The target is bS20, a protein of the small subunit of the bacterial ribosome. The site is a largely helical surface and an adjoining loop near its C-terminus, and the binder is a nanobody.

Target sequence: MPNTKSAKKRARQAEKRRIRNRSIRSYTKTMVKKVIKGVDEGIPREELEARIRDAVKAIDKAVSKGVYHRNEGARRKSRLMAYVNKHYKPGEEAA

Starting nanobody: QVQLVESGGGLVQPGRSLRLSCAASGYSISGRFSAWYRQAPGKQRELVASIFSGGFTLYADSVKGRFTISRDNGKNTVYLQMNSLKPEDTAVYYCNVGLNEYWGQGTQVTVSS

This is the structural model for those sequences.
Amino acid sequence: MPNTKSAKKRARQAEKRRIRNRSIRSYTKTMVKKVIKGVDEGIPREELEARIRDAVKAIDKAVSKGVYHRNEGARRKSRLMAYVNKHYKPGEEAA
Amino acid sequence: QVQLVESGGGLVQPGRSLRLSCAASGYSISGRFSAWYRQAPGKQRELVASIFSGGFTLYADSVKGRFTISRDNGKNTVYLQMNSLKPEDTAVYYCNVGLNEYWGQGTQVTVSS
Repeated sequence: MPNTKSAKKRARQAEKRRIRNRSIRSYTKTMVKKVIKGVDEGIPREELEARIRDAVKAIDKAVSKGVYHRNEGARRKSRLMAYVNKHYKPGEEAA
Repeated sequence: QVQLVESGGGLVQPGRSLRLSCAASGYSISGRFSAWYRQAPGKQRELVASIFSGGFTLYADSVKGRFTISRDNGKNTVYLQMNSLKPEDTAVYYCNVGLNEYWGQGTQVTVSS
């Protein structure tokens, strides 16, 4: 009844990657949601820029870690900026 | 009165380079969001490149490694260096400053053999 150390090691590594990947995916979704919410609420331009930066960095990290395929990362960044372009209203920033 | 004047567009062969300029007046670009968008016929306007107030840059995947956004605060001008141009880059290119706040009238870039 063979029980290989190699198979057990691969199983532990796979579970470790799965937990990490879920965390990265969840964080990325949160960062994107913060941008969308900020657009909808009309937050100050400087704050929205910071949220966009954080969301883009999160997407890029998810691609770098293999959580998203690079095409998925590109689509998510494109959709995010399209949402901002379509829905964020300039003006009334000073107050 | 804020004005953005784009220049540097034209007709070029594939593989060549162009540099677009966006000269701003009545608005300081120093330390503020600036971007280049493009719109091909029948398509929605898409982000090409942006530079944020802190210097962070974001490029469309289709232009990454080929295009570079920069700014010259002394000339109050935003640039887009476009290398290794492809027919797919054909579009009207628009300068944006202030995160949707001000837009230029656009400059045509046509890449055709």

Numbering runs sequentially along each chain, not by an antibody scheme. All structures and outcomes here are computed predictions rather than measurements. Mutations are always in the binder, and each candidate is compared with the working design, the best one so far.

What happens with F52P and F56Y? In CDR2, F52 lies against target E49 and I52, and F56 against target R53, V56 and K57. The candidate is far inferior by the score. The model cannot place it reliably, perhaps because proline removes an aromatic ring and constrains the backbone.

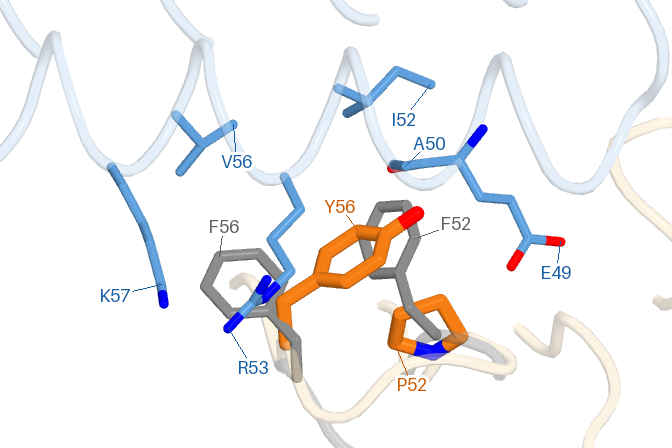
F52P and F56Y overlaid on the earlier pose near target E49, I52, R53 and V56, with old side chains gray, new ones orange and the target's blue. Throughout, dashed lines are the polar contacts of just the one model drawn; the description keeps to bonds found in a majority of the models.

How about S53G and F56Q? S53 only grazes target E49, while F56 covers target R53, V56 and K57. The pair is predicted to be neutral, so the working design stays. The binder shifts, and Q56 meets target V56, K57 and D60. New contacts, including a salt bridge from binder R32 to target E46, may offset lost framework packing.

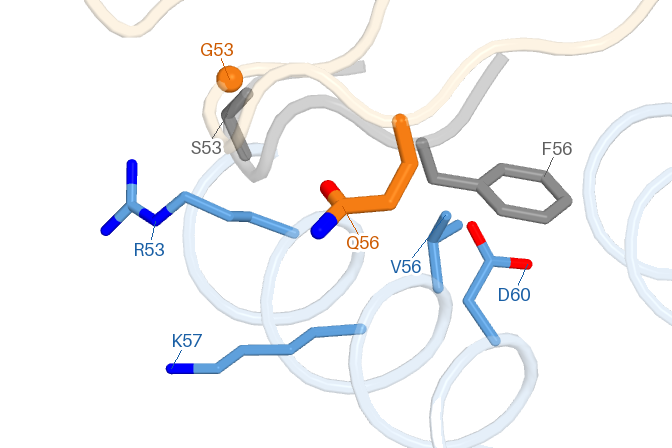
S53G and F56Q near target R53, V56, K57 and D60, with the old binder overlaid on the new pose.

What do G98D and L99Y do in CDR3? The G98 backbone hydrogen-bonds to target R45, and L99 touches target R45, L48, I52 and Y88. This candidate is superior by the score and becomes the working design. D98 forms a salt bridge with R45, while Y99 rests on target L48, V84, Y88 and P90 and makes a backbone hydrogen bond to N85. Charge pairing and a broader ring could both contribute.

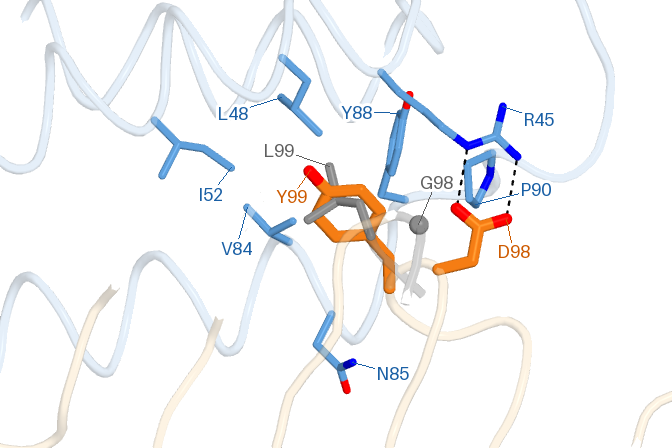
G98D and L99Y with target R45, V84, N85, Y88 and P90.

What follows from F52Y and N100S? F52 now touches target E49, I52 and M81, and N100 hydrogen-bonds to the target backbone at N85, K86 and Y88. The mutations are predicted to be strongly deleterious, and no dependable pose emerges. The added hydroxyl may not fit, or serine may be too short to replace the amide.

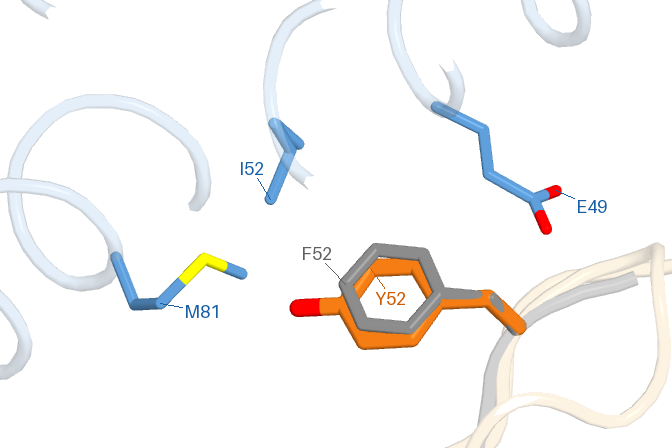
F52Y overlaid on the earlier pose beside target E49, I52 and M81.

And tryptophan twice, with F56W and E101W? F56 sits on target R53 and V56, and E101 on target P90. The pair is predicted to be beneficial and is carried forward. W56 additionally reaches target I52, while W101 lies along target P90, G91 and E92 and hydrogen-bonds to the P90 backbone. The larger rings probably cover more surface.

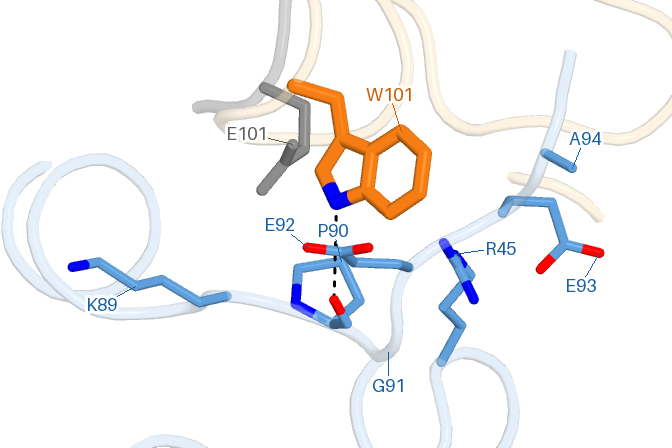
E101W beside the target loop from K89 to A94.

How do R32K and F33A fare in CDR1? R32 pairs with target E93 but sits near the like-charged target R45, and F33 scarcely meets target E49. By the score the candidate is superior, and both mutations join the working design. K32 rests against R45, A33 remains marginal, and binder N96 gains a hydrogen bond to target N85. Trimming bulk may let the neighbors settle, though the contacts give no clear explanation.

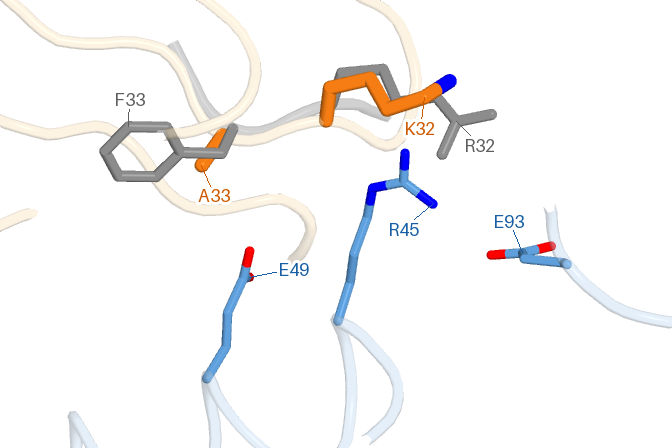
R32K and F33A with target R45, E49 and E93.

What about S50L and F52K? S50 brushes target M81, and F52 lies against target E49, I52 and M81. The result is far inferior by the score, with no trustworthy placement. Lysine might have paired with E49, but a charge probably suits I52 and M81 poorly, and leucine could add crowding.

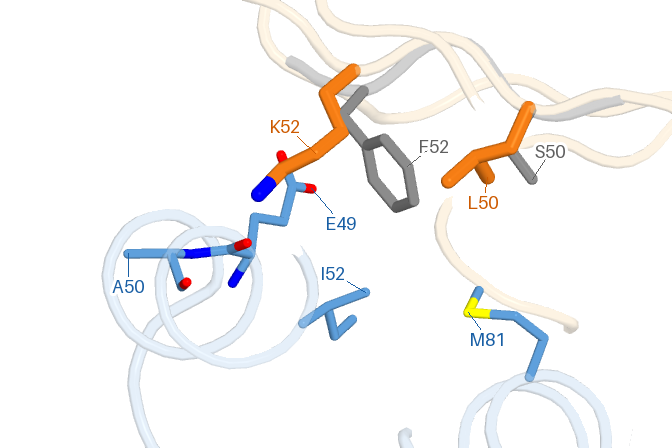
S50L and F52K overlaid on the earlier pose near target E49, I52 and M81.

Where do A33I and S53G lead? A33 grazes target E49, to which S53 now hydrogen-bonds through both backbone and side chain. The prediction is neutral, and neither mutation is kept. I33 makes little contact. G53 retains the backbone bond and binder G54 adds another, which may make up for the lost hydroxyl.

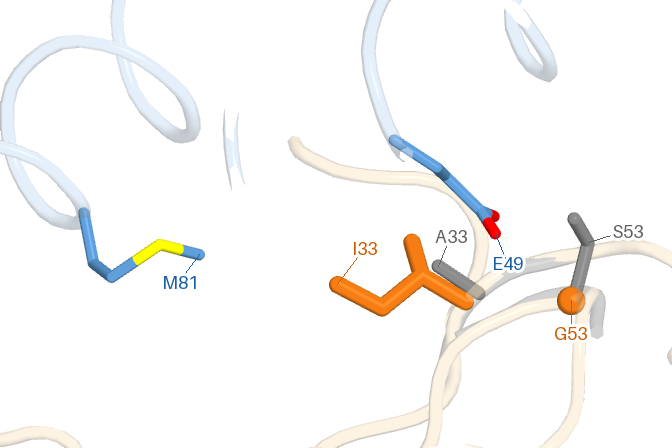
A33I and S53G with target E49 and M81.

What comes of G54N and Y99H? G54 is only just in contact with target E49. Y99 by now hydrogen-bonds to E49 and N85 and lies against target V84, Y88 and P90. The predicted effect is strongly deleterious. N54 adds little, H99 loses E49 and P90, and binder N100 loses bonds to the target backbone. Histidine seems too short to span the site.

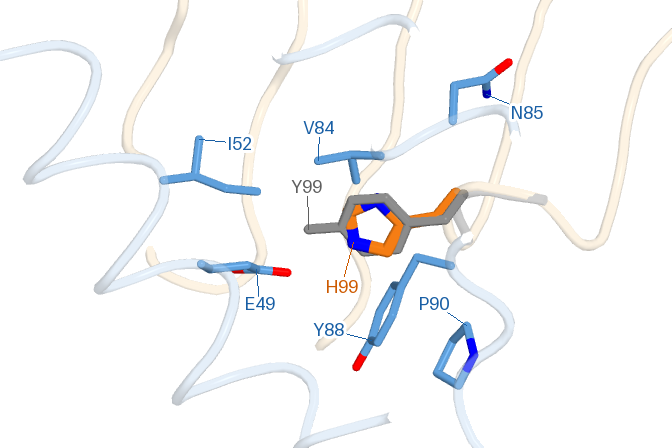
Y99H with target E49, V84, N85, Y88 and P90.

How does the design respond to A33Y and D98Y? A33 is barely engaged, while D98 holds the salt bridge to target R45. This candidate is far inferior by the score. Y33 reaches target M81 and Y98 reaches target P90, G91 and E93, but the salt bridge goes, as does the backbone bond from binder N100 to target Y88. The new packing apparently cannot replace them.

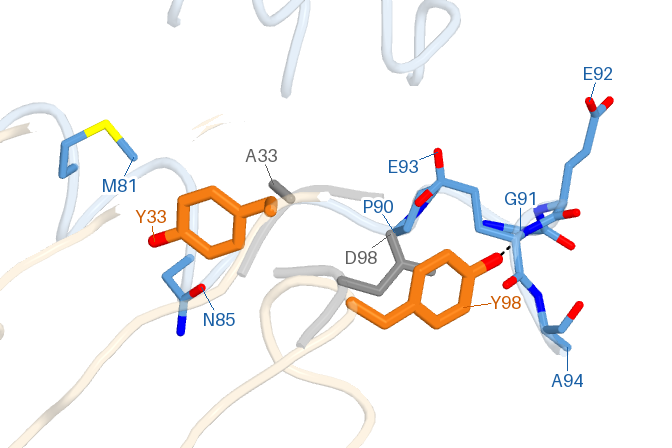
A33Y and D98Y with target M81, P90, G91 and E93.

What of Y27F and W56S? Y27 in CDR1 skims target R45, and W56 covers target I52 and R53. Together they are predicted to be strongly deleterious. F27 stays peripheral, and S56 hardly reaches R53. Since glutamine was tolerated at 56 in an earlier pairing, the likely trouble is serine's short reach.

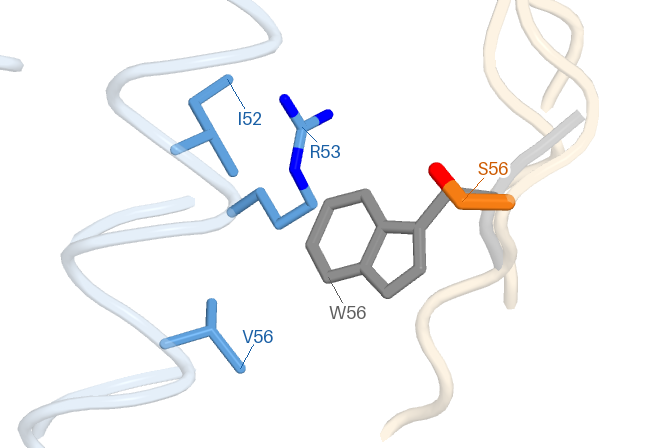
W56S with target I52, R53 and V56.

What do two aspartates, G54D and N96D, bring? G54 grazes target E49, and N96 hydrogen-bonds to target N85. The candidate is inferior by the score. D54 gains a salt bridge to target R53, but D96 loses its hydrogen bond and binder W56 leaves target I52. The new charge pair seems not to repay those losses.

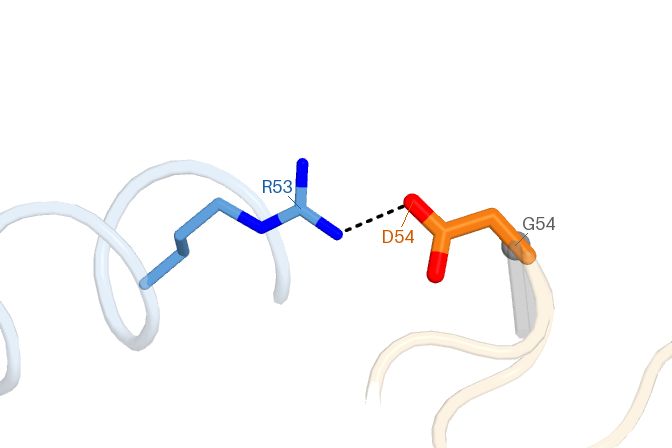
G54D beside target R53.

What if W56F and W101E restore two starting residues? W56 touches target I52 and R53, and W101 lies on target K89 and P90. The reversal is predicted to be deleterious. F56 touches R53 and V56 but not I52, and E101 has no lasting contact. This supports the tryptophans as a pair without separating their contributions.

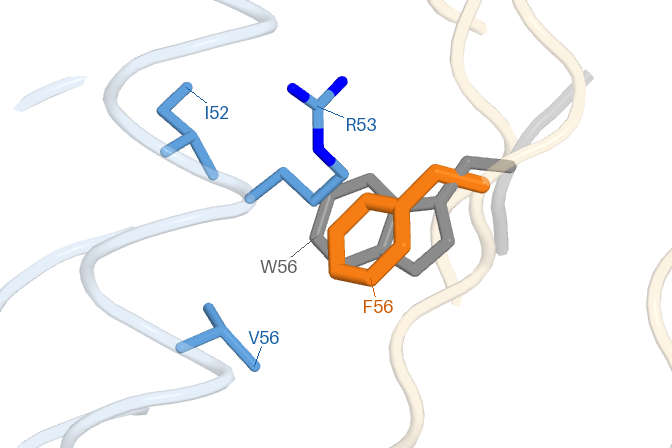
W56F with target I52, R53 and V56.

How do N96S and Y99H compare? N96 bonds to target N85, and Y99 stretches from target E49 to P90. By the score, this candidate is inferior. S96 loses steady contact, and H99 keeps target V84, N85 and Y88 but again misses E49 and P90, consistent with a need for tyrosine's length.

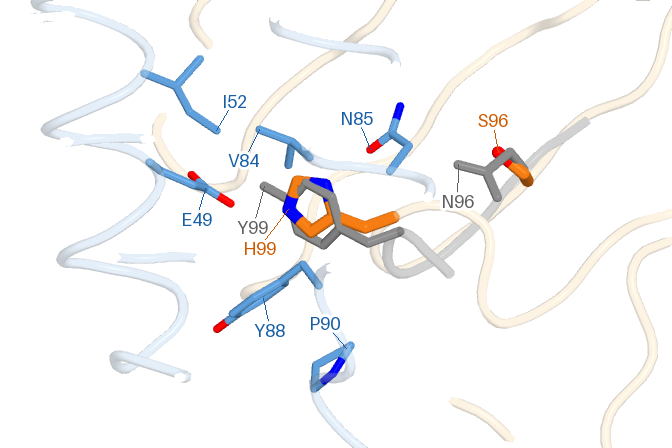
N96S and Y99H near target E49, V84, N85, Y88 and P90.

And A33L with S53F? A33 sits at the fringe of target E49, which S53 bonds to. The pair is predicted to be deleterious. L33 finds no stable partner, while F53 keeps the backbone bond and touches target E46. Glycine was tolerated at 53, so a bulky nonpolar ring between acidic residues is a likelier problem than the missing hydroxyl.

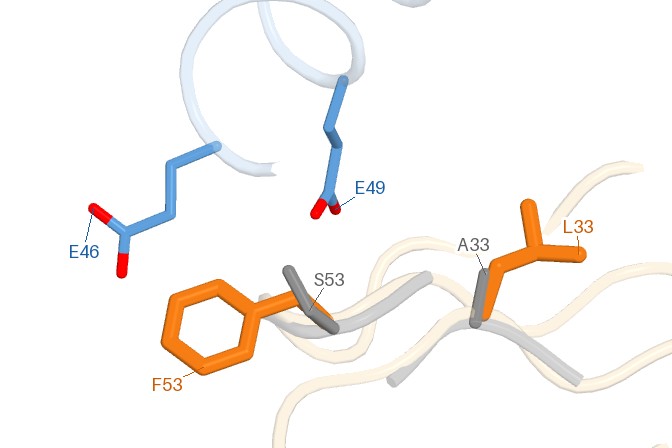
A33L and S53F with target E46 and E49.

What is the effect of D98N and Y99I? D98 pairs with target R45, and Y99 contacts target E49, V84, N85, Y88 and P90. The outcome is far inferior by the score. The binder shifts, N98 touches R45 without a salt bridge, and I99 keeps only Y88. Losing the charge and the ring together probably unseats CDR3.

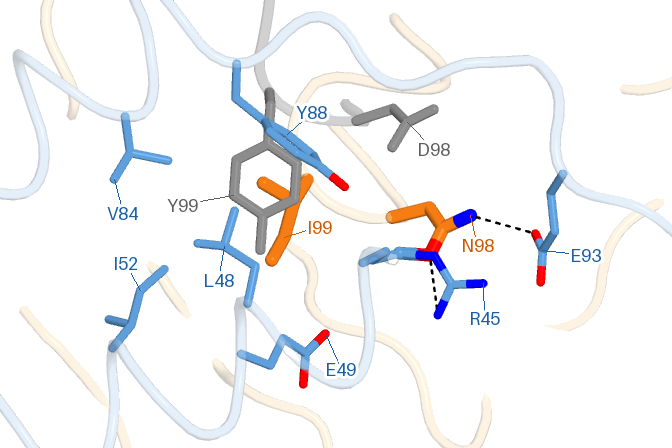
D98N and Y99I with target R45, E49, V84 and Y88.

What happens with K32Y and N100I? K32 leans on target R45, and N100 hydrogen-bonds to the target backbone at N85, K86 and Y88. The mutations are predicted to be strongly deleterious, and the pose becomes uncertain. Isoleucine cannot make the amide's hydrogen bonds, a plausible cause, though Y32 may share the blame.

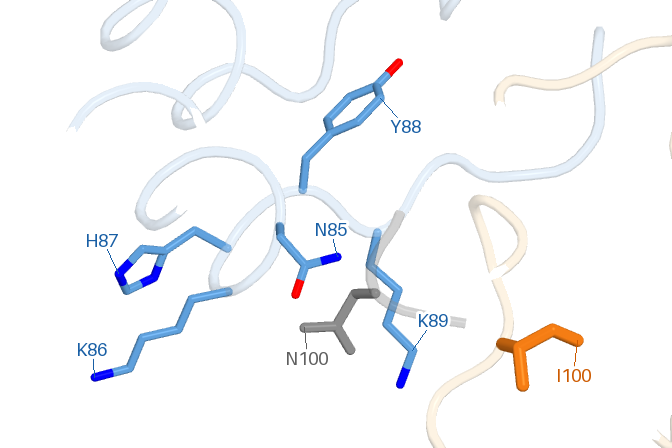
N100I overlaid on the earlier pose beside target N85 through K89.

The best design overall carries R32K, F33A, F56W, G98D, L99Y and E101W. It is far superior to the start by the score, and its interface is predicted with confidence.

Final nanobody: QVQLVESGGGLVQPGRSLRLSCAASGYSISGKASAWYRQAPGKQRELVASIFSGGWTLYADSVKGRFTISRDNGKNTVYLQMNSLKPEDTAVYYCNVDYNWYWGQGTQVTVSS

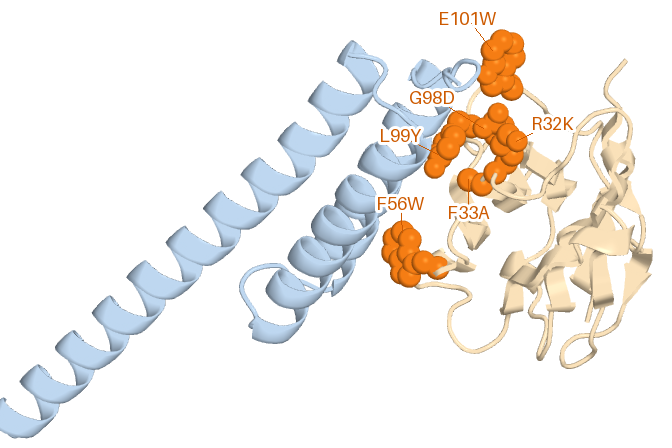
The final complex, with the target pale blue, the binder pale orange and the mutated side chains as orange spheres.

What, then, does this target want? In CDR3, the predictions favor an acid at 98 facing target R45, tyrosine at 99 spanning target E49 to P90, asparagines at 96 and 100 bonding to target N85 and the nearby backbone, and tryptophan at 101 on target K89 and P90. In CDR2 they favor phenylalanine at 52 against target I52 and M81, a small residue at 53 beside target E49, and tryptophan at 56 over target I52 and R53. Lysine at 32 with alanine at 33 suits CDR1. The untested framework residues Y37, L47 and D61 meet target N85, M81 and K77, respectively.

The predictions disfavor replacing F52 or N100, shortening 56 or 99, removing the charge at 98, and adding bulk at 53. Because every candidate changed two positions, these preferences are inferences from pairs of mutations.